# Mutational analysis of a nanobody designed against an AMP-binding enzyme domain

The target was the AMP-binding enzyme C-terminal domain-containing protein of *Filobacillus milosensis*.

Target sequence: MGVLSNRGGIFLIDHKGEQHHSDLHEIEEKIRNHPEVENVLVVSVPNPSDDEVLIAWVIKTNSSNITSKDLRNYCINQKFTQDKIPKYFEFISEYPMTPSGKVQKLKLMEKAKSLINNKNN

Starting nanobody, numbered sequentially along the chain: EVQLVESGGGLVQPGGSLRLSCVGSGRTDSISAMGWYRQAPGQEPEFLARILLDGSTRYADSVKGRFTISRDLAKSTVYLQMDYLKPEDTAVYYCNAWWPGGVEPAWGQGTQVTVSS

Predicted complex (target, then binder):
Amino acid sequence: MGVLSNRGGIFLIDHKGEQHHSDLHEIEEKIRNHPEVENVLVVSVPNPSDDEVLIAWVIKTNSSNITSKDLRNYCINQKFTQDKIPKYFEFISEYPMTPSGKVQKLKLMEKAKSLINNKNN
Amino acid sequence: EVQLVESGGGLVQPGGSLRLSCVGSGRTDSISAMGWYRQAPGQEPEFLARILLDGSTRYADSVKGRFTISRDLAKSTVYLQMDYLKPEDTAVYYCNAWWPGGVEPAWGQGTQVTVSS
């Protein structure tokens, strides 16, 4: 059992996974506020050169031509700290789902790990 | 460019209702979305709602079920109906407008809403 602090304050927790989920949820909500973002899920991937790499999986609204550059600039304009701005924005038409209709974030994380490995090479 | 003017703010008792209006003028035919934010003293601006040209809406969880966004496209006007108001809804309310692919919206000057306890 350990003591964890979150990025916005002091927080005691013995479920490291839940703390990470709460941090990503705030980032997701702020990005989801962009009118051309239908949905967004952010995953964290470990990187030997960084503590973590954030990848945003974005579903755009219909007819949107928004780009990764536009969304990165949006995050800057929303005053995200550098560590909360996703390094990569990836566009997807739908999320992988379980038969019960729950999003399979693990599959998005695995895909993000593969993308990060390719970019590092 | 575009200018946005909010109105309809004021003092209201807890449990009461207000309807805010935001009128756009200037080059309003290029606007792809309009929305509402609020900011209480010492706090970050908070997203409340937005509406796209196709009429689709999105609400923050904090106001879903109590606030309703609507629009009149012919008048370039967006509305925010606020019901069951609470003291924590006290803030300056801002409307904004977006362009396709926009990274930063145009903002109105804001209107004060005060819910007295």

All structures, and all gains, losses and neutral effects described here, were computed rather than measured.

## 1. W98L

W98L ranked worse than the starting design, which remained the current lead. In CDR3, the binder's Trp98 had rested against target His34, Pro35 and Tyr74. The leucine candidate could not be placed reliably, suggesting that a smaller aliphatic group covered this patch of rings less well than the broad indole.

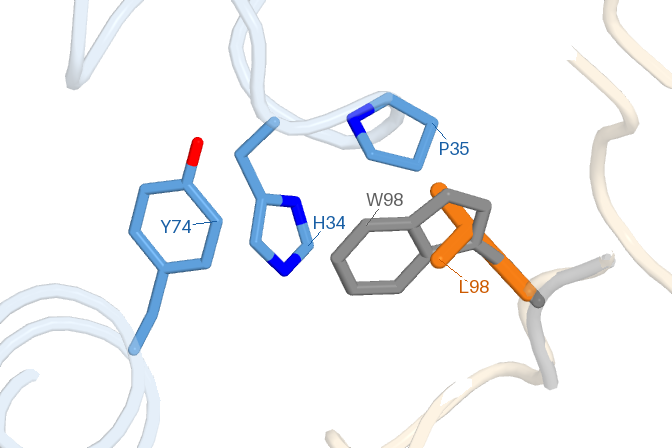
W98L overlaid on the earlier pose, with the old side chain in gray, the new in orange and target His34, Pro35 and Tyr74 in blue. Each close-up shows one of several predicted models, with close polar atoms joined by dashes; the text follows the consensus of the predictions, so the two can differ.

## 2. V103T

V103T was predicted to strengthen binding and became the current lead. The binder's Val103, in CDR3, had touched target Asp70 and Asn73 while its backbone hydrogen-bonded to target Asn77. Threonine kept these interactions and added a side-chain hydrogen bond to Asn77. Exchanging a methyl for a hydroxyl preserved the branched shape and probably suited this polar helical surface better.

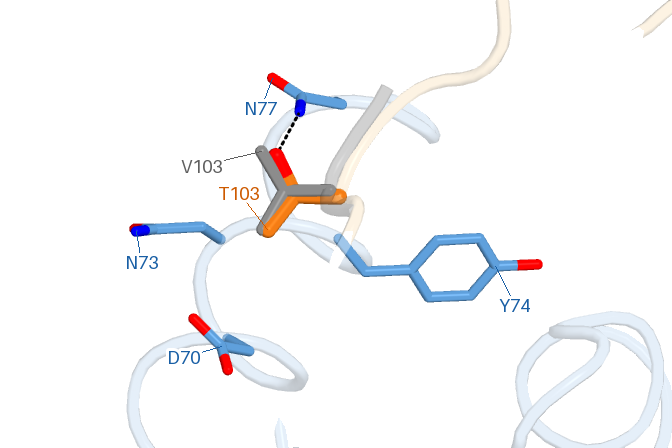
V103T with target Asp70, Asn73, Tyr74 and Asn77.

## 3. G101Y

With G101Y, the modelled interface deteriorated sharply, and the mutation was discarded. The binder's Gly101, also in CDR3, had made a backbone hydrogen bond to target Glu36. The tyrosine candidate had no dependable binding arrangement, so its contacts could not explain the loss.

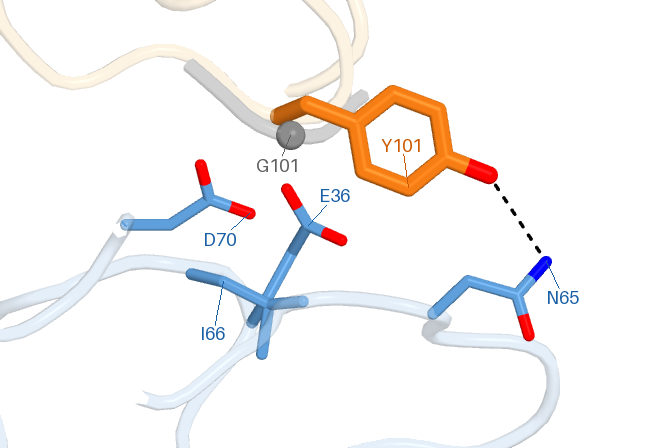
G101Y with target Glu36, Asn65, Ile66 and Asp70.

## 4. G101R

G101R produced a large predicted gain and joined V103T in the current lead. Arginine retained the glycine's backbone hydrogen bond to target Glu36, lay against target Asn65 and Asp70, and formed a salt bridge with the latter. The position therefore had room for a large residue. A flexible, positively charged side chain apparently matched this acidic neighbourhood in a way that tyrosine's rigid, neutral ring had not.

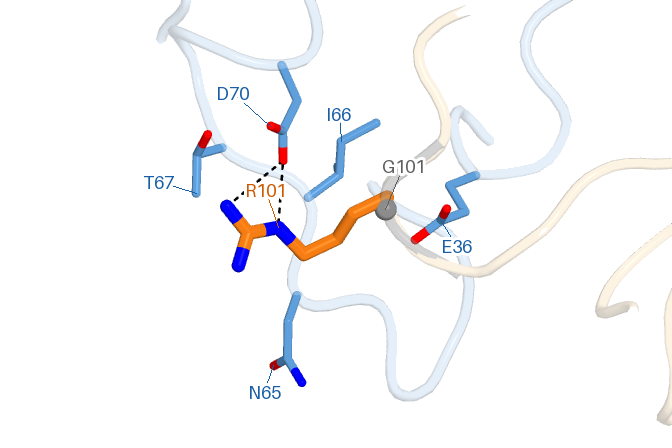
G101R with target Glu36, Asn65, Ile66, Thr67 and Asp70.

## 5. W98L

Applied to the new lead, W98L greatly reduced predicted binding and was not kept. The binder's Trp98 had still covered target His34, Pro35 and Tyr74, and leucine again left the complex poorly defined. The nearby polar interactions seemingly could not substitute for the indole's packing.

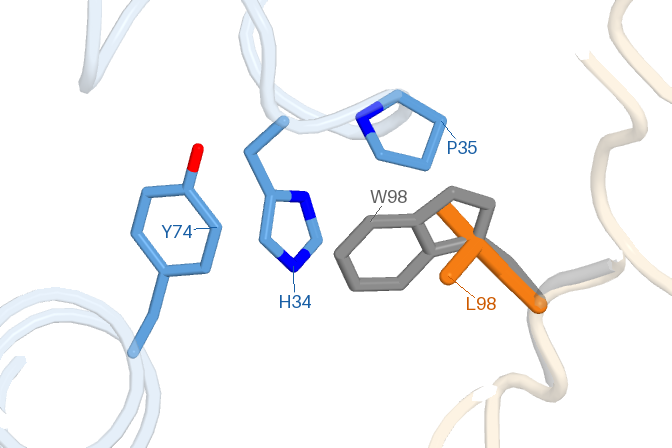
W98L overlaid on the earlier pose, with target His34, Pro35 and Tyr74.

## 6. R58D

R58D ranked far worse than the current lead. The binder's Arg58, in CDR2, had lain against target Arg32 and hydrogen-bonded to its backbone and to target Asn33. No reliable complex emerged with aspartate. Although an acid might seem a natural partner for Arg32, arginine's reach and hydrogen-bond donors probably mattered more.

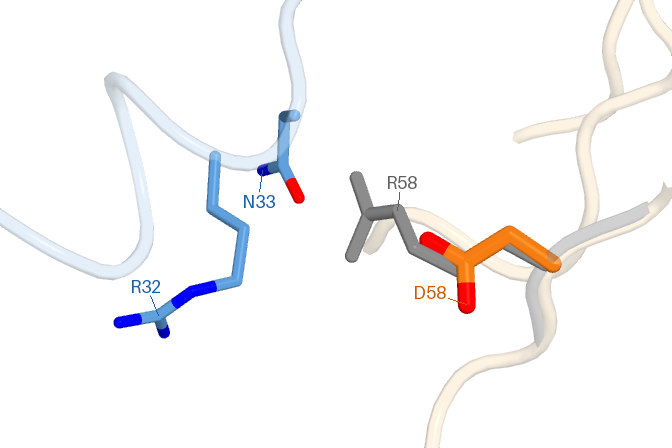
R58D overlaid on the earlier pose, with target Arg32 and Asn33.

## 7. E104A

Predicted binding was essentially unchanged by E104A, and the lead kept its glutamate. At this CDR3 position, alanine touched target Asn77 just as glutamate had, implying that the carboxylate contributed little.

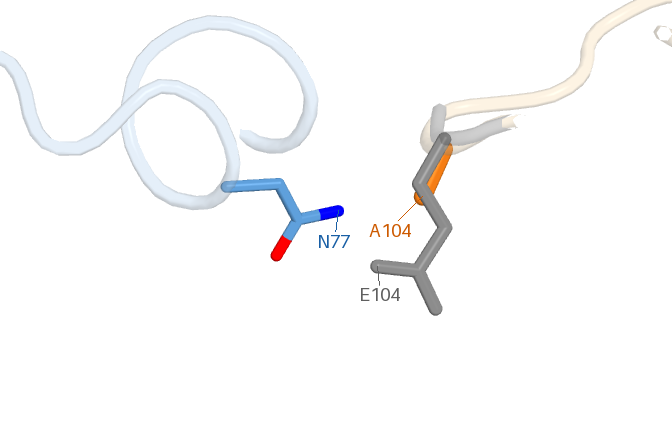
E104A with target Asn77.

## 8. P100F

P100F brought a large predicted loss and was dropped. The binder's Pro100, in CDR3, had only grazed target Glu36, and phenylalanine did no more. Elsewhere, the binder's framework Phe47 lost contact with target Asn33, while its Glu44 lost both a salt bridge to target Lys30 and an unfavorable proximity to target Glu26. These distant changes suggested that proline's constrained backbone helped set the loop and, through it, the nanobody's orientation.

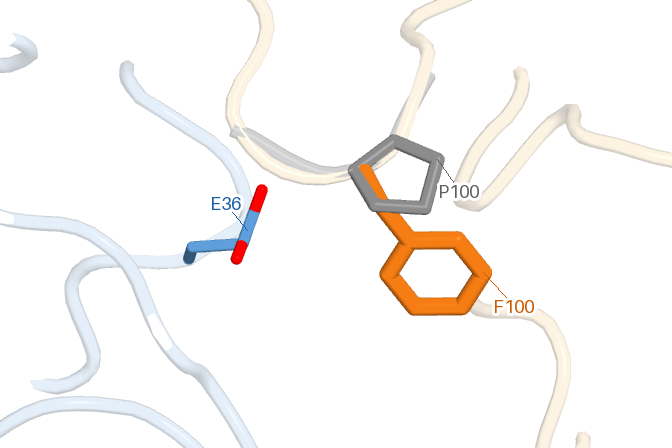
P100F with target Glu36.

## 9. W99Y

W99Y ranked about level with the current lead and was not adopted. Both aromatic residues at this CDR3 position made only marginal contact with target Glu36. The binder's Glu44 again moved away from target Lys30 and Glu26, so that change alone was unlikely to explain the previous candidate's decline.

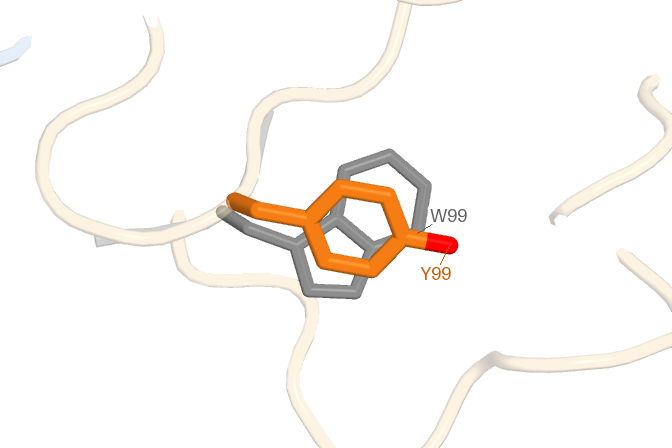
W99Y, with no target residue near enough to be drawn.

## 10. E104L

E104L had no appreciable effect on predicted binding, leaving the lead in place. Leucine maintained the glutamate's contact with target Asn77. The nanobody shifted, and its Arg58 gained a hydrogen bond to the backbone of target Val37, but neither this nor the added hydrophobic surface gave a net benefit.

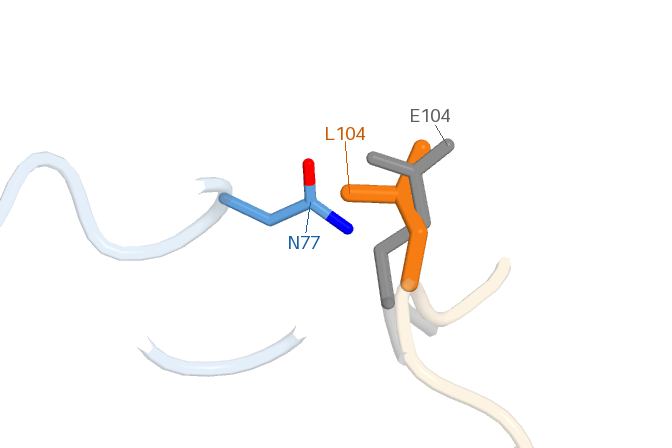
E104L with target Asn77.

## 11. P100N

P100N was predicted to weaken binding severely and was set aside. Proline had scarcely reached target Glu36, yet the asparagine candidate could not be positioned with confidence. Since both aromatic and polar replacements were costly, the proline's role was probably conformational.

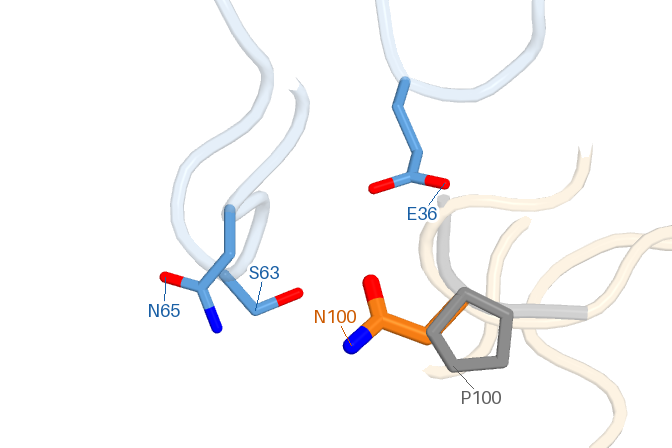
P100N with target Glu36, Ser63 and Asn65.

## 12. G102E

The modelled interface deteriorated markedly with G102E, so the lead was retained. The binder's Gly102, in CDR3, had hydrogen-bonded through its backbone to target His34, whereas glutamate yielded no trustworthy complex. This interaction may have depended on a backbone geometry or close approach most accessible to glycine.

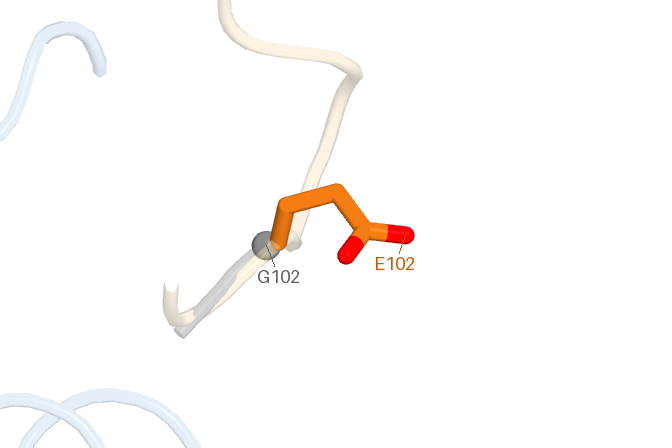
G102E, with no target residue near enough to be drawn.

## 13. E104P

E104P ranked far below the current lead. The binder's Glu104 had touched target Asn77, but with proline the arrangement became uncertain. Because alanine and leucine were tolerated, the likely cause lay in the backbone: proline removes the amide hydrogen and restricts rotation, here directly beside the binder's hydrogen-bonding Thr103.

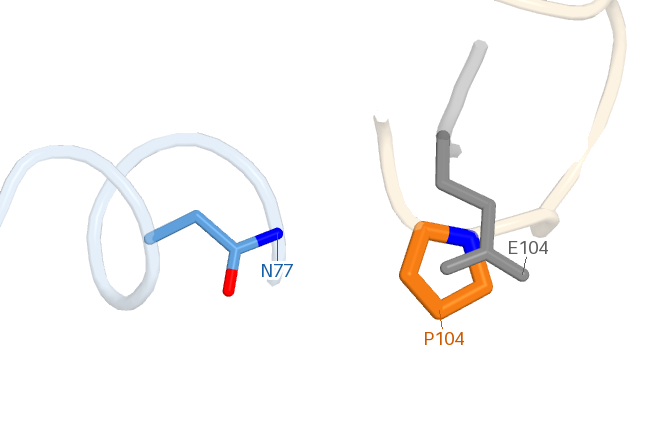
E104P with target Asn77.

## 14. G102P

G102P greatly reduced predicted binding and was rejected. No credible complex remained in which to assess the glycine's former backbone hydrogen bond to target His34. Together with the glutamate result, this suggested a need for glycine's small size or conformational freedom.

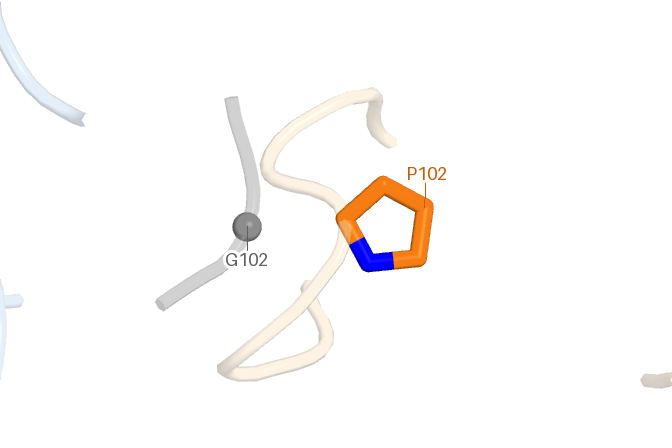
G102P overlaid on the earlier pose, with no target residue near enough to be drawn.

## 15. L52Y

A large predicted loss followed L52Y, which was not carried forward. The binder's Leu52, in CDR2, had fitted against target Pro35 and Thr61. The tyrosine candidate could not be reliably placed, perhaps because its longer, flat side chain fitted poorly where the branched leucine had sat.

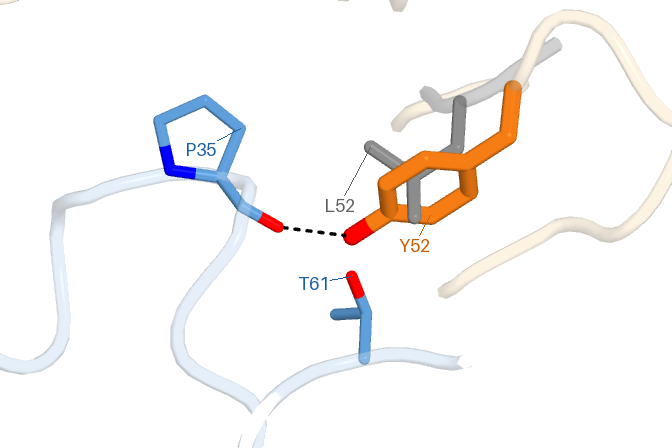
L52Y with target Pro35 and Thr61.

## 16. L52F

L52F also ranked far worse, and the lead kept leucine. Phenylalanine still met target Pro35 but no longer touched target Thr61. The binder's Phe47 also parted from target Asn33, and its Glu44 from target Glu26 and Lys30. With the hydroxyl absent, the ring's size or shape became the likelier explanation for both losses at this position.

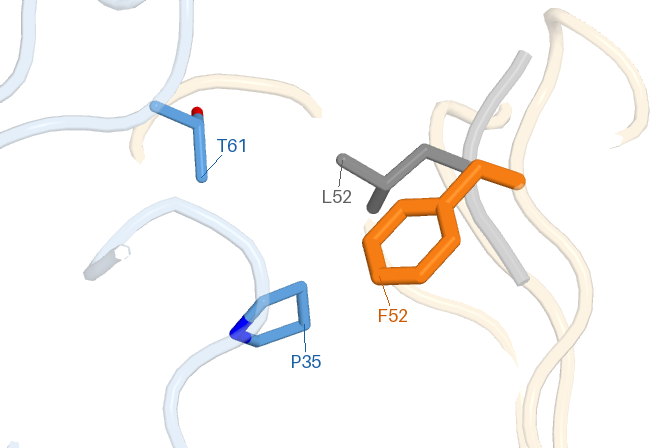
L52F with target Pro35 and Thr61.

## 17. R50V

R50V was predicted to weaken binding substantially and was discarded. The binder's Arg50, in CDR2, had rested on target Pro35, and valine left the complex unresolved. The short side chain may have lacked the necessary reach, although the loss of positive charge near target Glu36 and Glu38 could also have contributed.

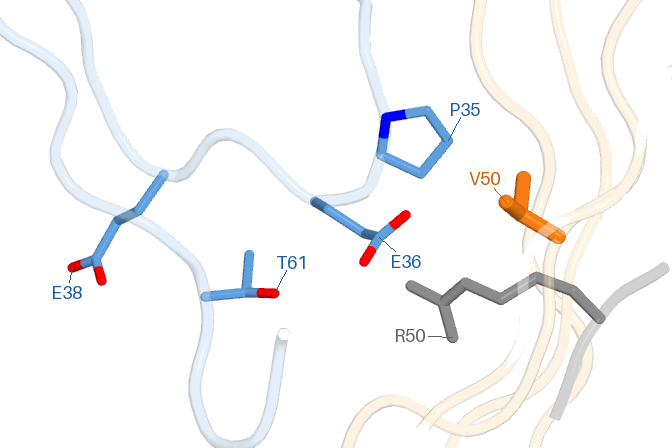
R50V with target Pro35, Glu36, Glu38 and Thr61.

## 18. R58W

With R58W, the modelled interface deteriorated severely, and the lead stood. Arginine had contacted target Arg32 and hydrogen-bonded to its backbone and to target Asn33; tryptophan gave no dependable arrangement. As with aspartate, the likely deficit was a long, flexible hydrogen-bond donor, which bulk alone did not replace.

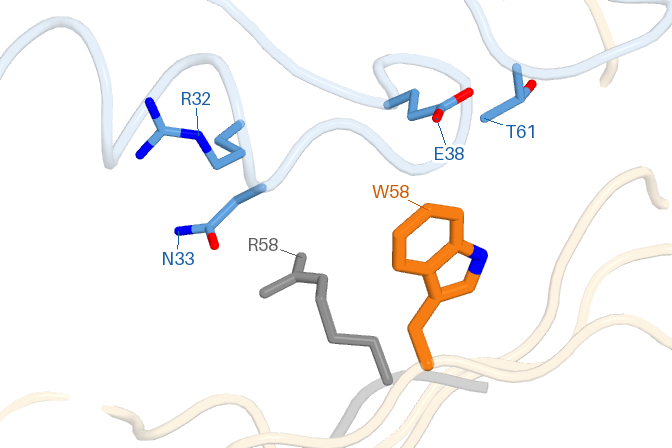
R58W with target Arg32, Asn33, Glu38 and Thr61.

## 19. T103I

T103I reduced predicted binding and was not retained. The lead's Thr103 had touched target Asp70, Asn73 and Tyr74, with both backbone and side-chain hydrogen bonds to target Asn77. Isoleucine touched only Asn73 and Asn77 and lost those bonds. A new hydrogen bond from the binder's Arg58 to the backbone of target Val37 did not compensate. As with valine, the comparison pointed to the value of threonine's hydroxyl.

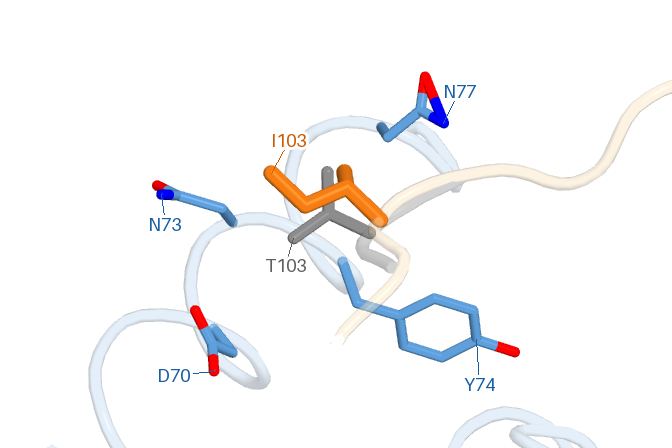
T103I with target Asp70, Asn73, Tyr74 and Asn77.

## The final design and the target's preferences

The best design was G101R/V103T, which ranked far better than the start, although its predicted interface was only moderately confident.

Final sequence: EVQLVESGGGLVQPGGSLRLSCVGSGRTDSISAMGWYRQAPGQEPEFLARILLDGSTRYADSVKGRFTISRDLAKSTVYLQMDYLKPEDTAVYYCNAWWPRGTEPAWGQGTQVTVSS

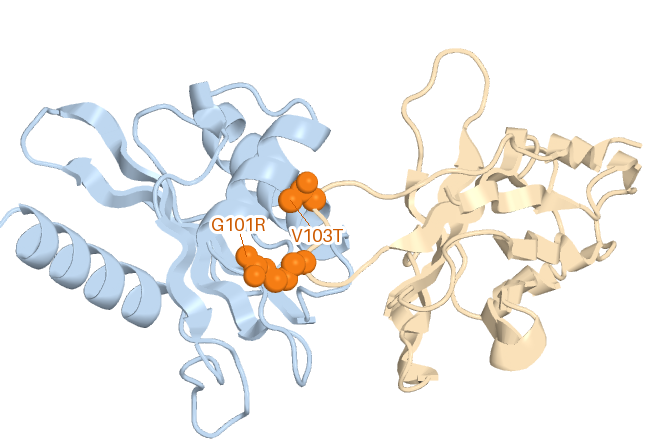
The final complex, with the target in pale blue, the binder in pale orange and the side chains that differ from the start as orange spheres.

The predictions favored a binder that enclosed the target's loop around Pro35 and offered polar partners to the helix bearing Asp70 and Asn77. The binder's Ala33, Arg50, Leu52 and Trp98 surrounded that proline, with a long side chain preferred at 50, a branched aliphatic one at 52 and a broad aromatic one at 98. Arginine at binder position 58 supplied hydrogen bonds to target Arg32 and Asn33. On the helix, target Asp70 was best served by a flexible cation at binder position 101, and target Asn77 by a small hydroxyl-bearing residue at 103.

Within the binder, the predictions also favored keeping Pro100 and Gly102, probably to preserve the shape of CDR3, while position 99 accepted tyrosine and 104 accepted alanine or leucine. They disfavored shortening the side chains at 50 and 98, aromatic rings at 52, 58 and 101, an acid at 58, purely hydrophobic residues at 103, and proline at 104.